The target is a chitinase from Vibrionaceae.

Target sequence: MDNMFAMTYDFLGGWGAQTGHLTNLHATKRSWWGQGADVFIEQMIDLGVPAEKLVLGAAYYGRGWEGTKDFDGKLPTGSLVSDKGASFGTDIEEPGYFMYWDLKRNYTSEQGYQYGYDEASEAPFLWHPKKQIYITFEDKRSVKAKTEWAKEKGLAGVFTWELSGDVDGEMTEVIHQTINN

Starting nanobody, numbered sequentially along the chain: QVQLVESGGGVVQPGRSLRLSCAASGSISSLFYVGWYRQAPGKQRELVASILVSVGRTNYADSVKGRFTISRDNSKNTMYLQMNSLKPEDTAVYYCYADKLGQIIYFRDRENAYWGQGTQVTVSS

Backbone model:
Amino acid sequence: MDNMFAMTYDFLGGWGAQTGHLTNLHATKRSWWGQGADVFIEQMIDLGVPAEKLVLGAAYYGRGWEGTKDFDGKLPTGSLVSDKGASFGTDIEEPGYFMYWDLKRNYTSEQGYQYGYDEASEAPFLWHPKKQIYITFEDKRSVKAKTEWAKEKGLAGVFTWELSGDVDGEMTEVIHQTINN
Amino acid sequence: QVQLVESGGGVVQPGRSLRLSCAASGSISSLFYVGWYRQAPGKQRELVASILVSVGRTNYADSVKGRFTISRDNSKNTMYLQMNSLKPEDTAVYYCYADKLGQIIYFRDRENAYWGQGTQVTVSS
């Protein structure tokens, strides 16, 4: 049997009004429909796929919403209701899609974006309360957690969608470093 | 296509040094990672040291930090592993490798890398 590539990303995006985690490792109460990479992989194993044939997906991108509602102005601790998926992105022809390099360089605290990390889910996000923008993505911390989990679970490896999101190589490097520790 | 040929292995006493060389038939500057793995008898192959080609950043296994140095000479299309203060537990076959694709990273790296034939390093106890 050839290796199976588990596309453990795109759990949520701008096609729905509620924000949430695109590619979280662990399913939690705050996951849309109980989705998480761990649950996805466990379901494939329960269907008879050997763990050593599964390759876990990592997202070298994010997805975003605009018009997010926040009645108290505090950093969100869960999903927000939004007007729509973001009408902008890394490529003007693919709105609401943000390559990792773009998020790292252009969606900074100096630009008014607040970084948050949901530790239970192992999922990062960016929130701009003034512009009403929310972005779910993957970063070095979450990719490290995914790689550690996949290695301990006996999976075959990690794959990415997709390399051009990581122009500086830092996401890929974290995966390499993690498998060697 | 990249072909890798190791040299410089041998038998040495503890505390001595060896320098391994890896000559490539293709350009190492066009690869993602280049580096060295080793495999002792009855053990799994483990990473020793690597270079992220694009920026030249190096990485080392904890067991060799401070003792081993990886480097490259692009003009000779060659990379090196300087191994100082050798210990009996460094005894292994040392393999040069070059990662040609970073999109899929297997925990047991097989199809996405070029591998050399291996060179034996034996540190007599």

All structures and binding outcomes here are computer predictions, not measurements.

Round 1 makes two substitutions in the binder's CDR3, Q103L and F107D. With them, the binder likely ranks far below the starting design, our first reference. In that design, Q103 pairs backbone to backbone with the target's T160, while F107 rests in a largely nonpolar patch that includes the target's A150, L155, V158 and I179. The variant has no reliable pose. Burying a charged aspartate in that patch would be costly, a plausible cause, though Q103L may contribute too.

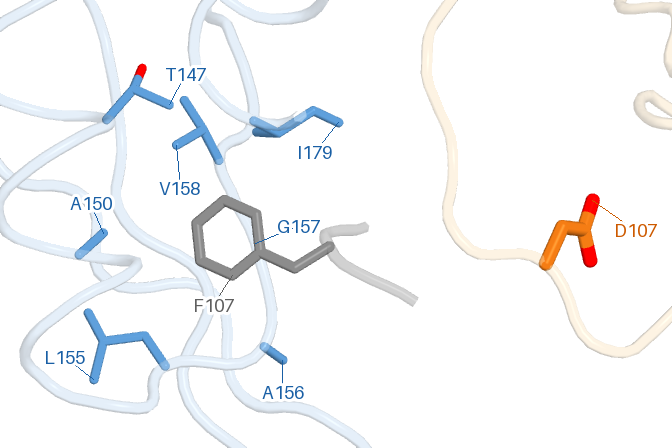
F107D overlaid on the reference pose near the target's A150, L155, V158 and I179, with the old side chain gray, the new one orange and target residues blue. Here and below, any dashes link polar atoms that lie close in one sampled model; only those that persist from model to model count as bonds in the text.

Round 2 tries Y33H in CDR1 and Y106W in CDR3. Following these substitutions, the binder is predicted to hold the target about as tightly as the reference. Y33 lies against the target's E173 and H176, whereas histidine gives up H176 and hydrogen bonds to E173. Tryptophan at 106 loses the tyrosine's hydrogen bond to the target's N3 but spreads over N3, V55 and A156. Gains and losses may roughly cancel, and the reference stays.

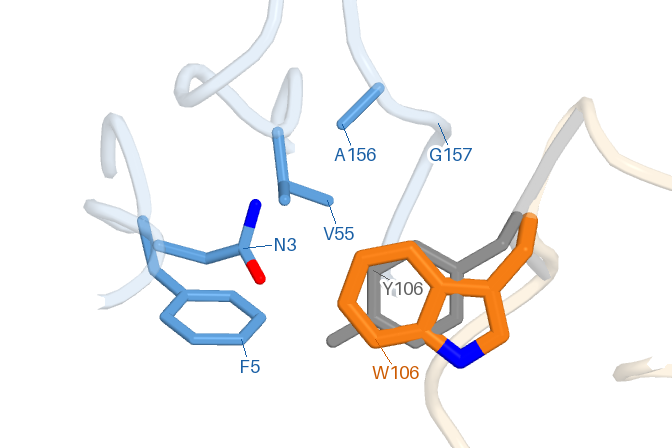
Y106W beside the target's N3, V55 and A156.

Round 3 brings R57K in CDR2 and I105V in CDR3. Swap these in and the model yields a stronger binder. R57 forms a salt bridge with the target's E173, while lysine bridges to D168 instead, and the binder's Y33 now hydrogen bonds to E173. Valine at 105 keeps the backbone hydrogen bond to the target's V158 and the packing against helix residues I175 and H176, and adds I179.

A smaller side chain reaching more of the helix suggests that it lets the loop sit more snugly, though the two substitutions cannot be separated here. Both enter the new reference.

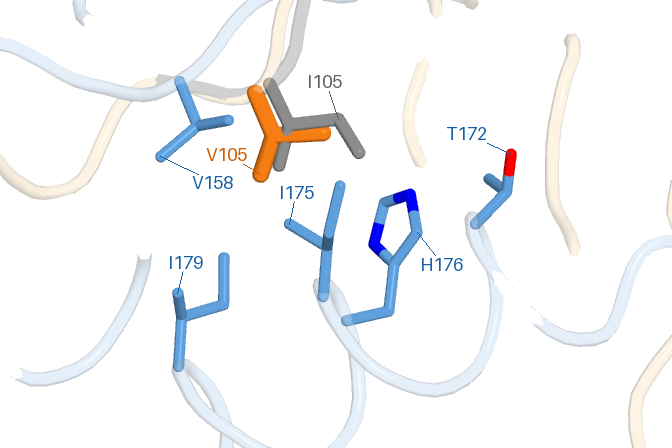
I105V among the target's V158, I175, H176 and I179.

Round 4 pairs I104V with Y106F, both in CDR3. In this model, they appear to leave the binder far worse at binding the target. Valine still meets the target's F5 and F159, as isoleucine does, but with less nonpolar surface to offer. Phenylalanine stays against the target's A156 and has no hydroxyl for the hydrogen bond to N3. Farther away, the binder's Y33, R45 and Y97 lose hydrogen bonds to the target.

That hydroxyl is a tempting explanation, but the tryptophan variant also lacks the N3 bond and holds its ground. The thinner packing at 104 may matter as well.

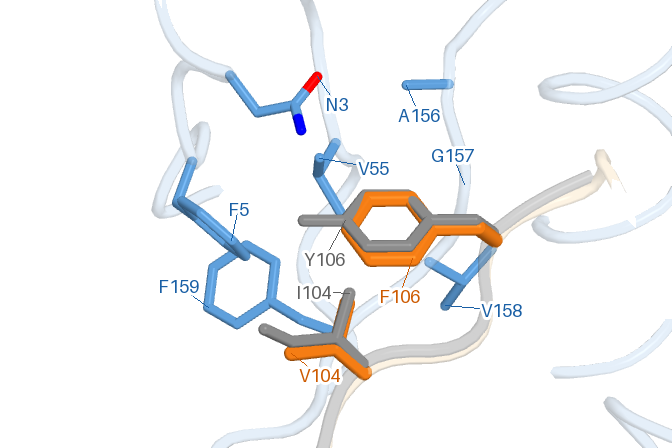
I104V and Y106F near the target's N3, F5, A156 and F159.

Round 5 returns to positions 103 and 107 with Q103D and F107I. With this pair, the binder likely ranks above the reference. Aspartate keeps the backbone pairing with the target's T160 and the contact with L163, but loses glutamine's additional hydrogen bond to the T160 backbone. Isoleucine retains the backbone bond to the target's A156 and packs against A150, K151, G157 and I179, letting go of T147, L155 and V158.

The shrinking contacts do not explain the gain, but they suggest that a compact hydrophobic side chain is enough at 107. Both substitutions are carried forward.

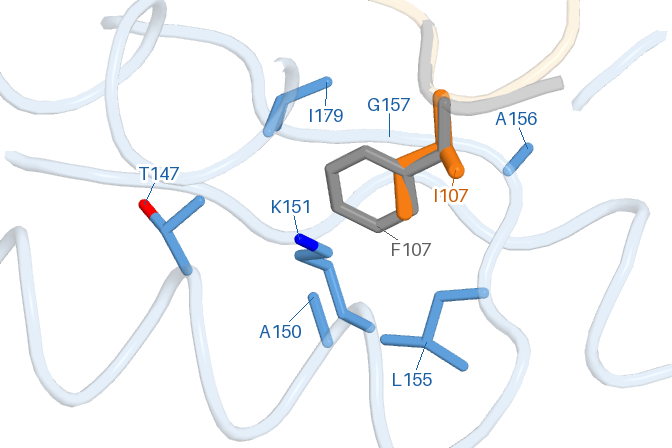
F107I beside the target's A150, K151, A156 and I179.

Round 6 tests V53I in CDR2 and R108N in CDR3. Following these changes, the binder is expected to bind more tightly. Neither valine nor isoleucine at 53 has a lasting contact with the target. R108 only grazes the target's E52 and the stretch from G154 to A156, and asparagine makes no persistent contact there. The binder's K57 even loses its salt bridge to D168.

An effect on loop shape is possible, but the contacts leave this result unexplained. Both substitutions join the reference.

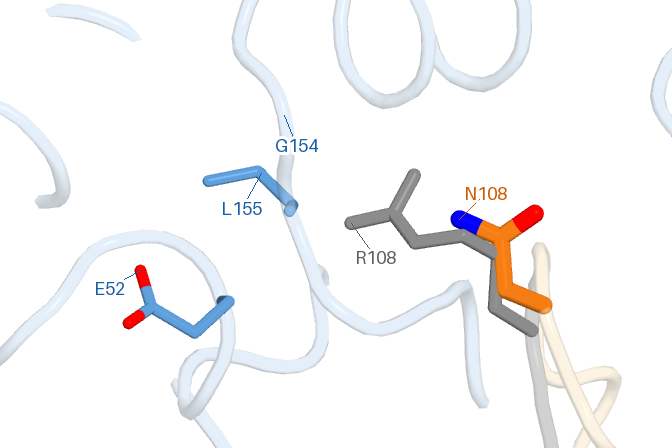
R108N near the target's E52, G154 and L155.

Round 7 combines D99Y and V105I in CDR3. Swap them in and the predicted result is a much weaker binder. Tyrosine packs against the target's H176, which D99 only brushes, while isoleucine at 105 loses its own contact with H176. The binder's Y33 and S50 both lose hydrogen bonds to the target's E173, which pairs with K57 instead. Two larger side chains may crowd the helix and disturb the polar contacts along it, so the reference is kept.

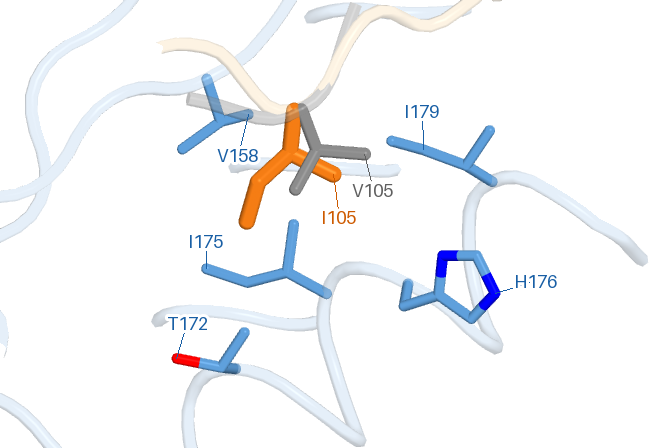
V105I next to the target's V158, I175, H176 and I179.

Round 8 tries V105I again, this time with L101G in the same loop. In this model, the pair appears to leave the binder worse at binding. Position 101 makes no sustained target contact as either leucine or glycine, and isoleucine at 105 touches the same residues as valine. The binder's K57 regains its salt bridge to the target's D168, but Y106 loses its hold on N3 and A156.

Glycine may loosen the loop. Still, all three comparisons of isoleucine and valine at 105 favor the design with valine, although each includes a second substitution.

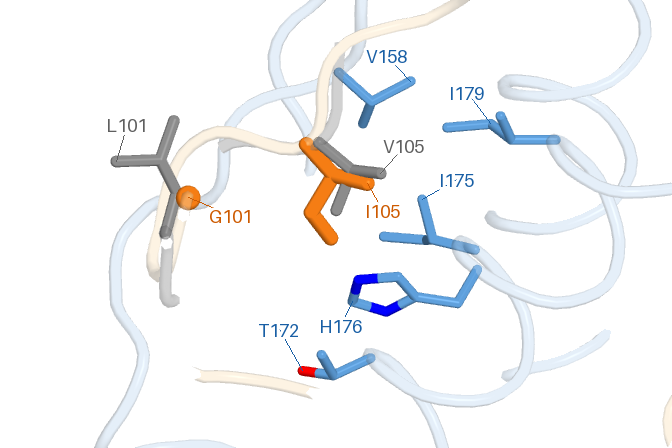
L101G and V105I, shown with the target's V158, I175, H176 and I179.

Round 9 introduces Y33L and V105F. With these, the binder likely ranks far below the reference. Leucine cannot make the tyrosine's hydrogen bond to the target's E173, and it only skims E173 and H176. Phenylalanine keeps the backbone bond to the target's V158 and the contact with I175, but trades H176 and I179 for packing on V158, T160 and T172. The ring seems too large for the place that valine fills between strand and helix, though either substitution could account for the drop.

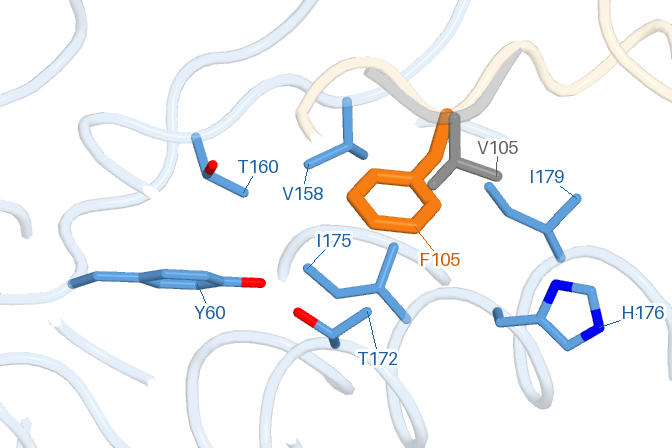
V105F among the target's V158, T160, T172 and I175.

Round 10 makes Y33F and I104Y. Following these substitutions, the binder is predicted to bind far less tightly. The model cannot place it with confidence, so only the old contacts can guide us. Phenylalanine removes the hydroxyl that Y33 offers to the target's E173, and tyrosine puts a bulky, polar-tipped ring where I104 meets the target's F5 and F159. Either could unsettle the interface.

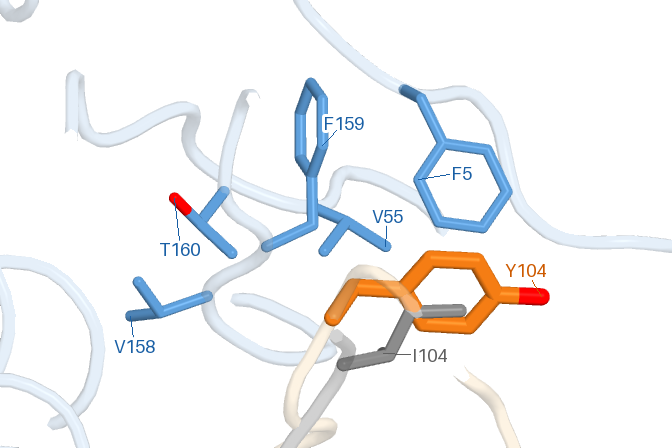
I104Y near the target's F5, V158 and F159.

Round 11 tests V55D in CDR2 with D103N in CDR3. Swap in the pair and the binder is modelled as far weaker. Asparagine preserves the aspartate's contacts with the target's T160 and L163. The binder's V55 lightly touches the target's D166 and V167, and aspartate there keeps only a glancing contact with V167.

These small differences do not account for the size of the drop. Charge might: the new aspartate sits by a target loop carrying D166 and D168, where repulsion is plausible. Losing the charge at 103 could also matter.

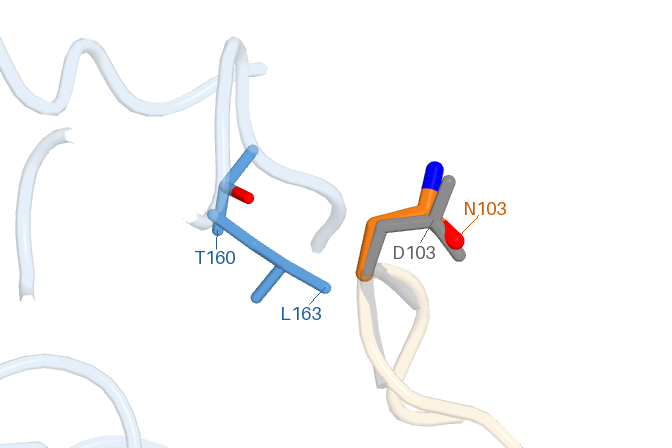
D103N beside the target's T160 and L163.

Round 12 tries Y97H and I107Y, at either side of CDR3. In this model, they appear to leave the binder much worse at binding. Histidine gains a hydrogen bond to the target's N180 but loses the tyrosine's packing against H176. Tyrosine at 107 adds hydrogen bonds to the backbone of the target's T147 and K151, while its packing against A156 disappears.

Extra hydrogen bonds need not help, since polar groups must shed water to form them. Phenylalanine is accommodated at 107 in earlier designs, so if this position is responsible, the hydroxyl is a likelier cause than the ring alone.

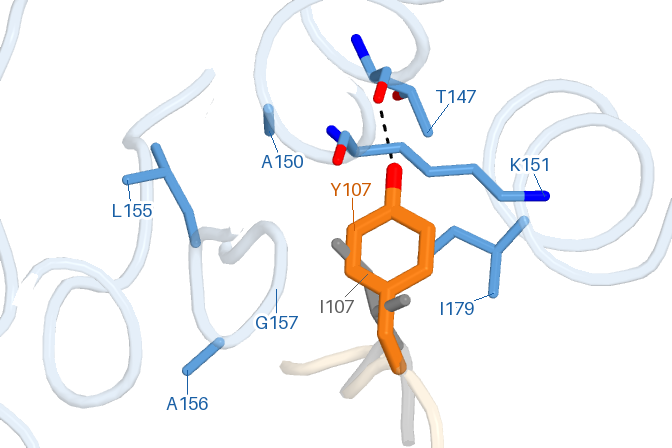
I107Y near the target's T147, A150, K151 and I179.

Round 13 combines Y97F and Y106D. With both, the binder likely ranks far below the reference, and no dependable pose emerges. Phenylalanine keeps the ring that Y97 lays against the target's H176 and N180, removing only its hydroxyl. Aspartate is the more drastic change, replacing the ring that covers the target's A156 and reaches N3 with a short, charged side chain.

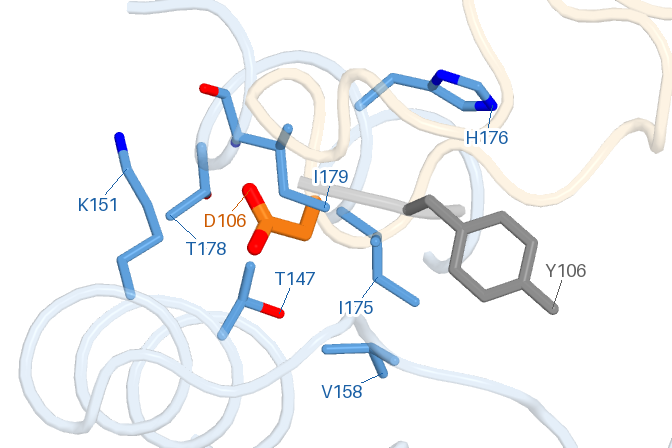
Y106D overlaid on the reference pose, with the target's K151, V158, I175 and I179.

Round 14 pairs Y106D with Y33L. Following these substitutions, the binder is expected to bind far more weakly. Its position on the target is again uncertain. The pair removes aromatic packing and a hydrogen bond at two separate sites, one by the target's E173 and the other by N3, and both losses may contribute.

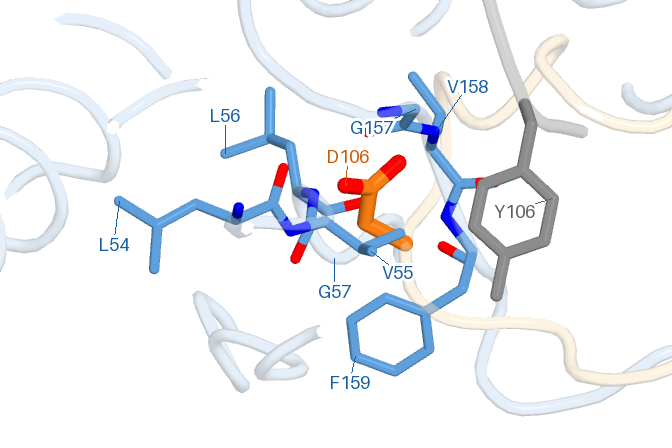
Y106D overlaid on the reference pose, with the target's V55, G157, V158 and F159.

Round 15 tries Y106D alongside F32W in CDR1. Swap these in and the prediction is a far weaker binder, with no trustworthy pose. F32 rests against the target's L163, where tryptophan would need more room. Y106D now accompanies a large drop with three different partners, which points to the aspartate as a common cause without isolating it.

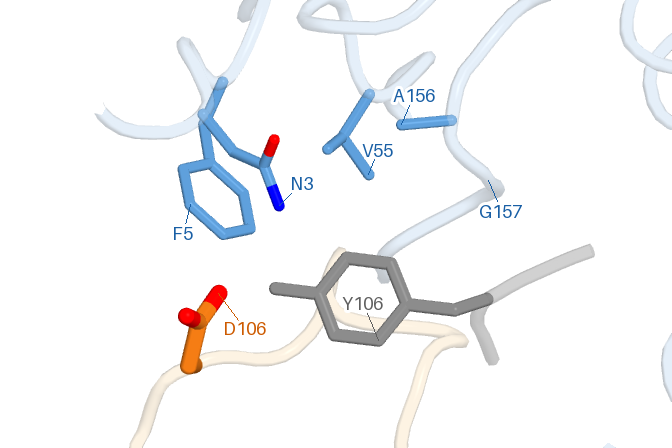
Y106D overlaid on the reference pose near the target's N3, F5 and A156.

Round 16 makes G102I and Y106V in CDR3. In this model, they appear to leave the binder far worse at binding, without a settled pose. G102 just brushes the target's L163 and T172, and a branched side chain could crowd them or restrict the loop's backbone. Valine at 106 avoids aspartate's charge but offers neither tyrosine's broad surface nor its hydrogen bond to the target's N3.

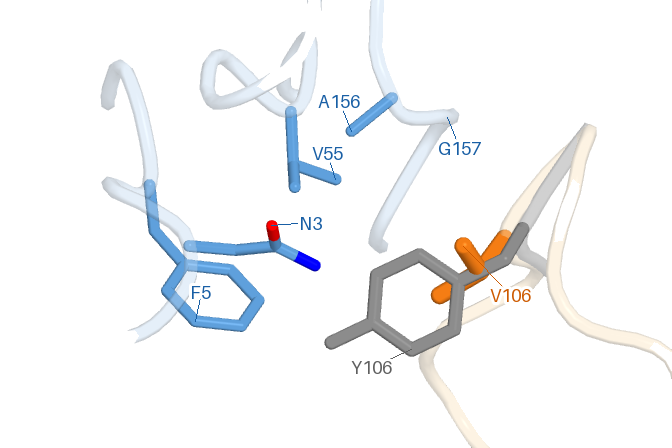
Y106V near the target's N3, F5, V55 and A156.

The best design overall is therefore the round 6 reference, carrying V53I, R57K, Q103D, I105V, F107I and R108N. It has a confidently modelled interface and is predicted to bind far better than the starting nanobody.

Final sequence: QVQLVESGGGVVQPGRSLRLSCAASGSISSLFYVGWYRQAPGKQRELVASILISVGKTNYADSVKGRFTISRDNSKNTMYLQMNSLKPEDTAVYYCYADKLGDIVYINDRENAYWGQGTQVTVSS

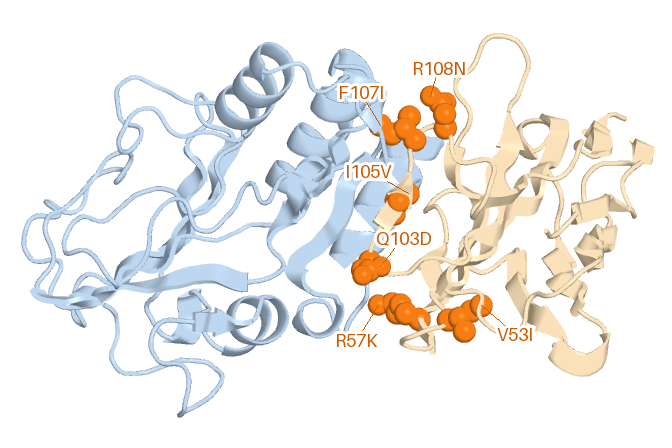
The final complex, with the target pale blue, the binder pale orange and side chains that differ from the start as orange spheres.

The predictions favor a binder whose CDR3 runs along the target like an extra strand, with positions 103, 105 and 107 making backbone hydrogen bonds to the target's T160, V158 and A156. The preferred designs have aspartate at 103, isoleucine at 104 against the target's F5 and F159, a small valine at 105 against the helix, and a compact hydrophobic isoleucine at 107. At 106 they favor a large aromatic with a polar group, tyrosine or perhaps tryptophan.

Along the target's helix, the predictions favor a side chain at binder position 33 that can hydrogen bond to E173, as tyrosine and histidine do, and tyrosine at 97 against H176 and N180. The binder's framework adds support through Y37, R45 and W115 at the target's N180. Because every substitution is tested with a partner, these preferences remain inferences. On that evidence, the things to avoid are extra bulk at 102, 104 or 105, aspartate at 55, 106 or 107, tyrosine at 107, and a purely nonpolar residue at 33 or 106.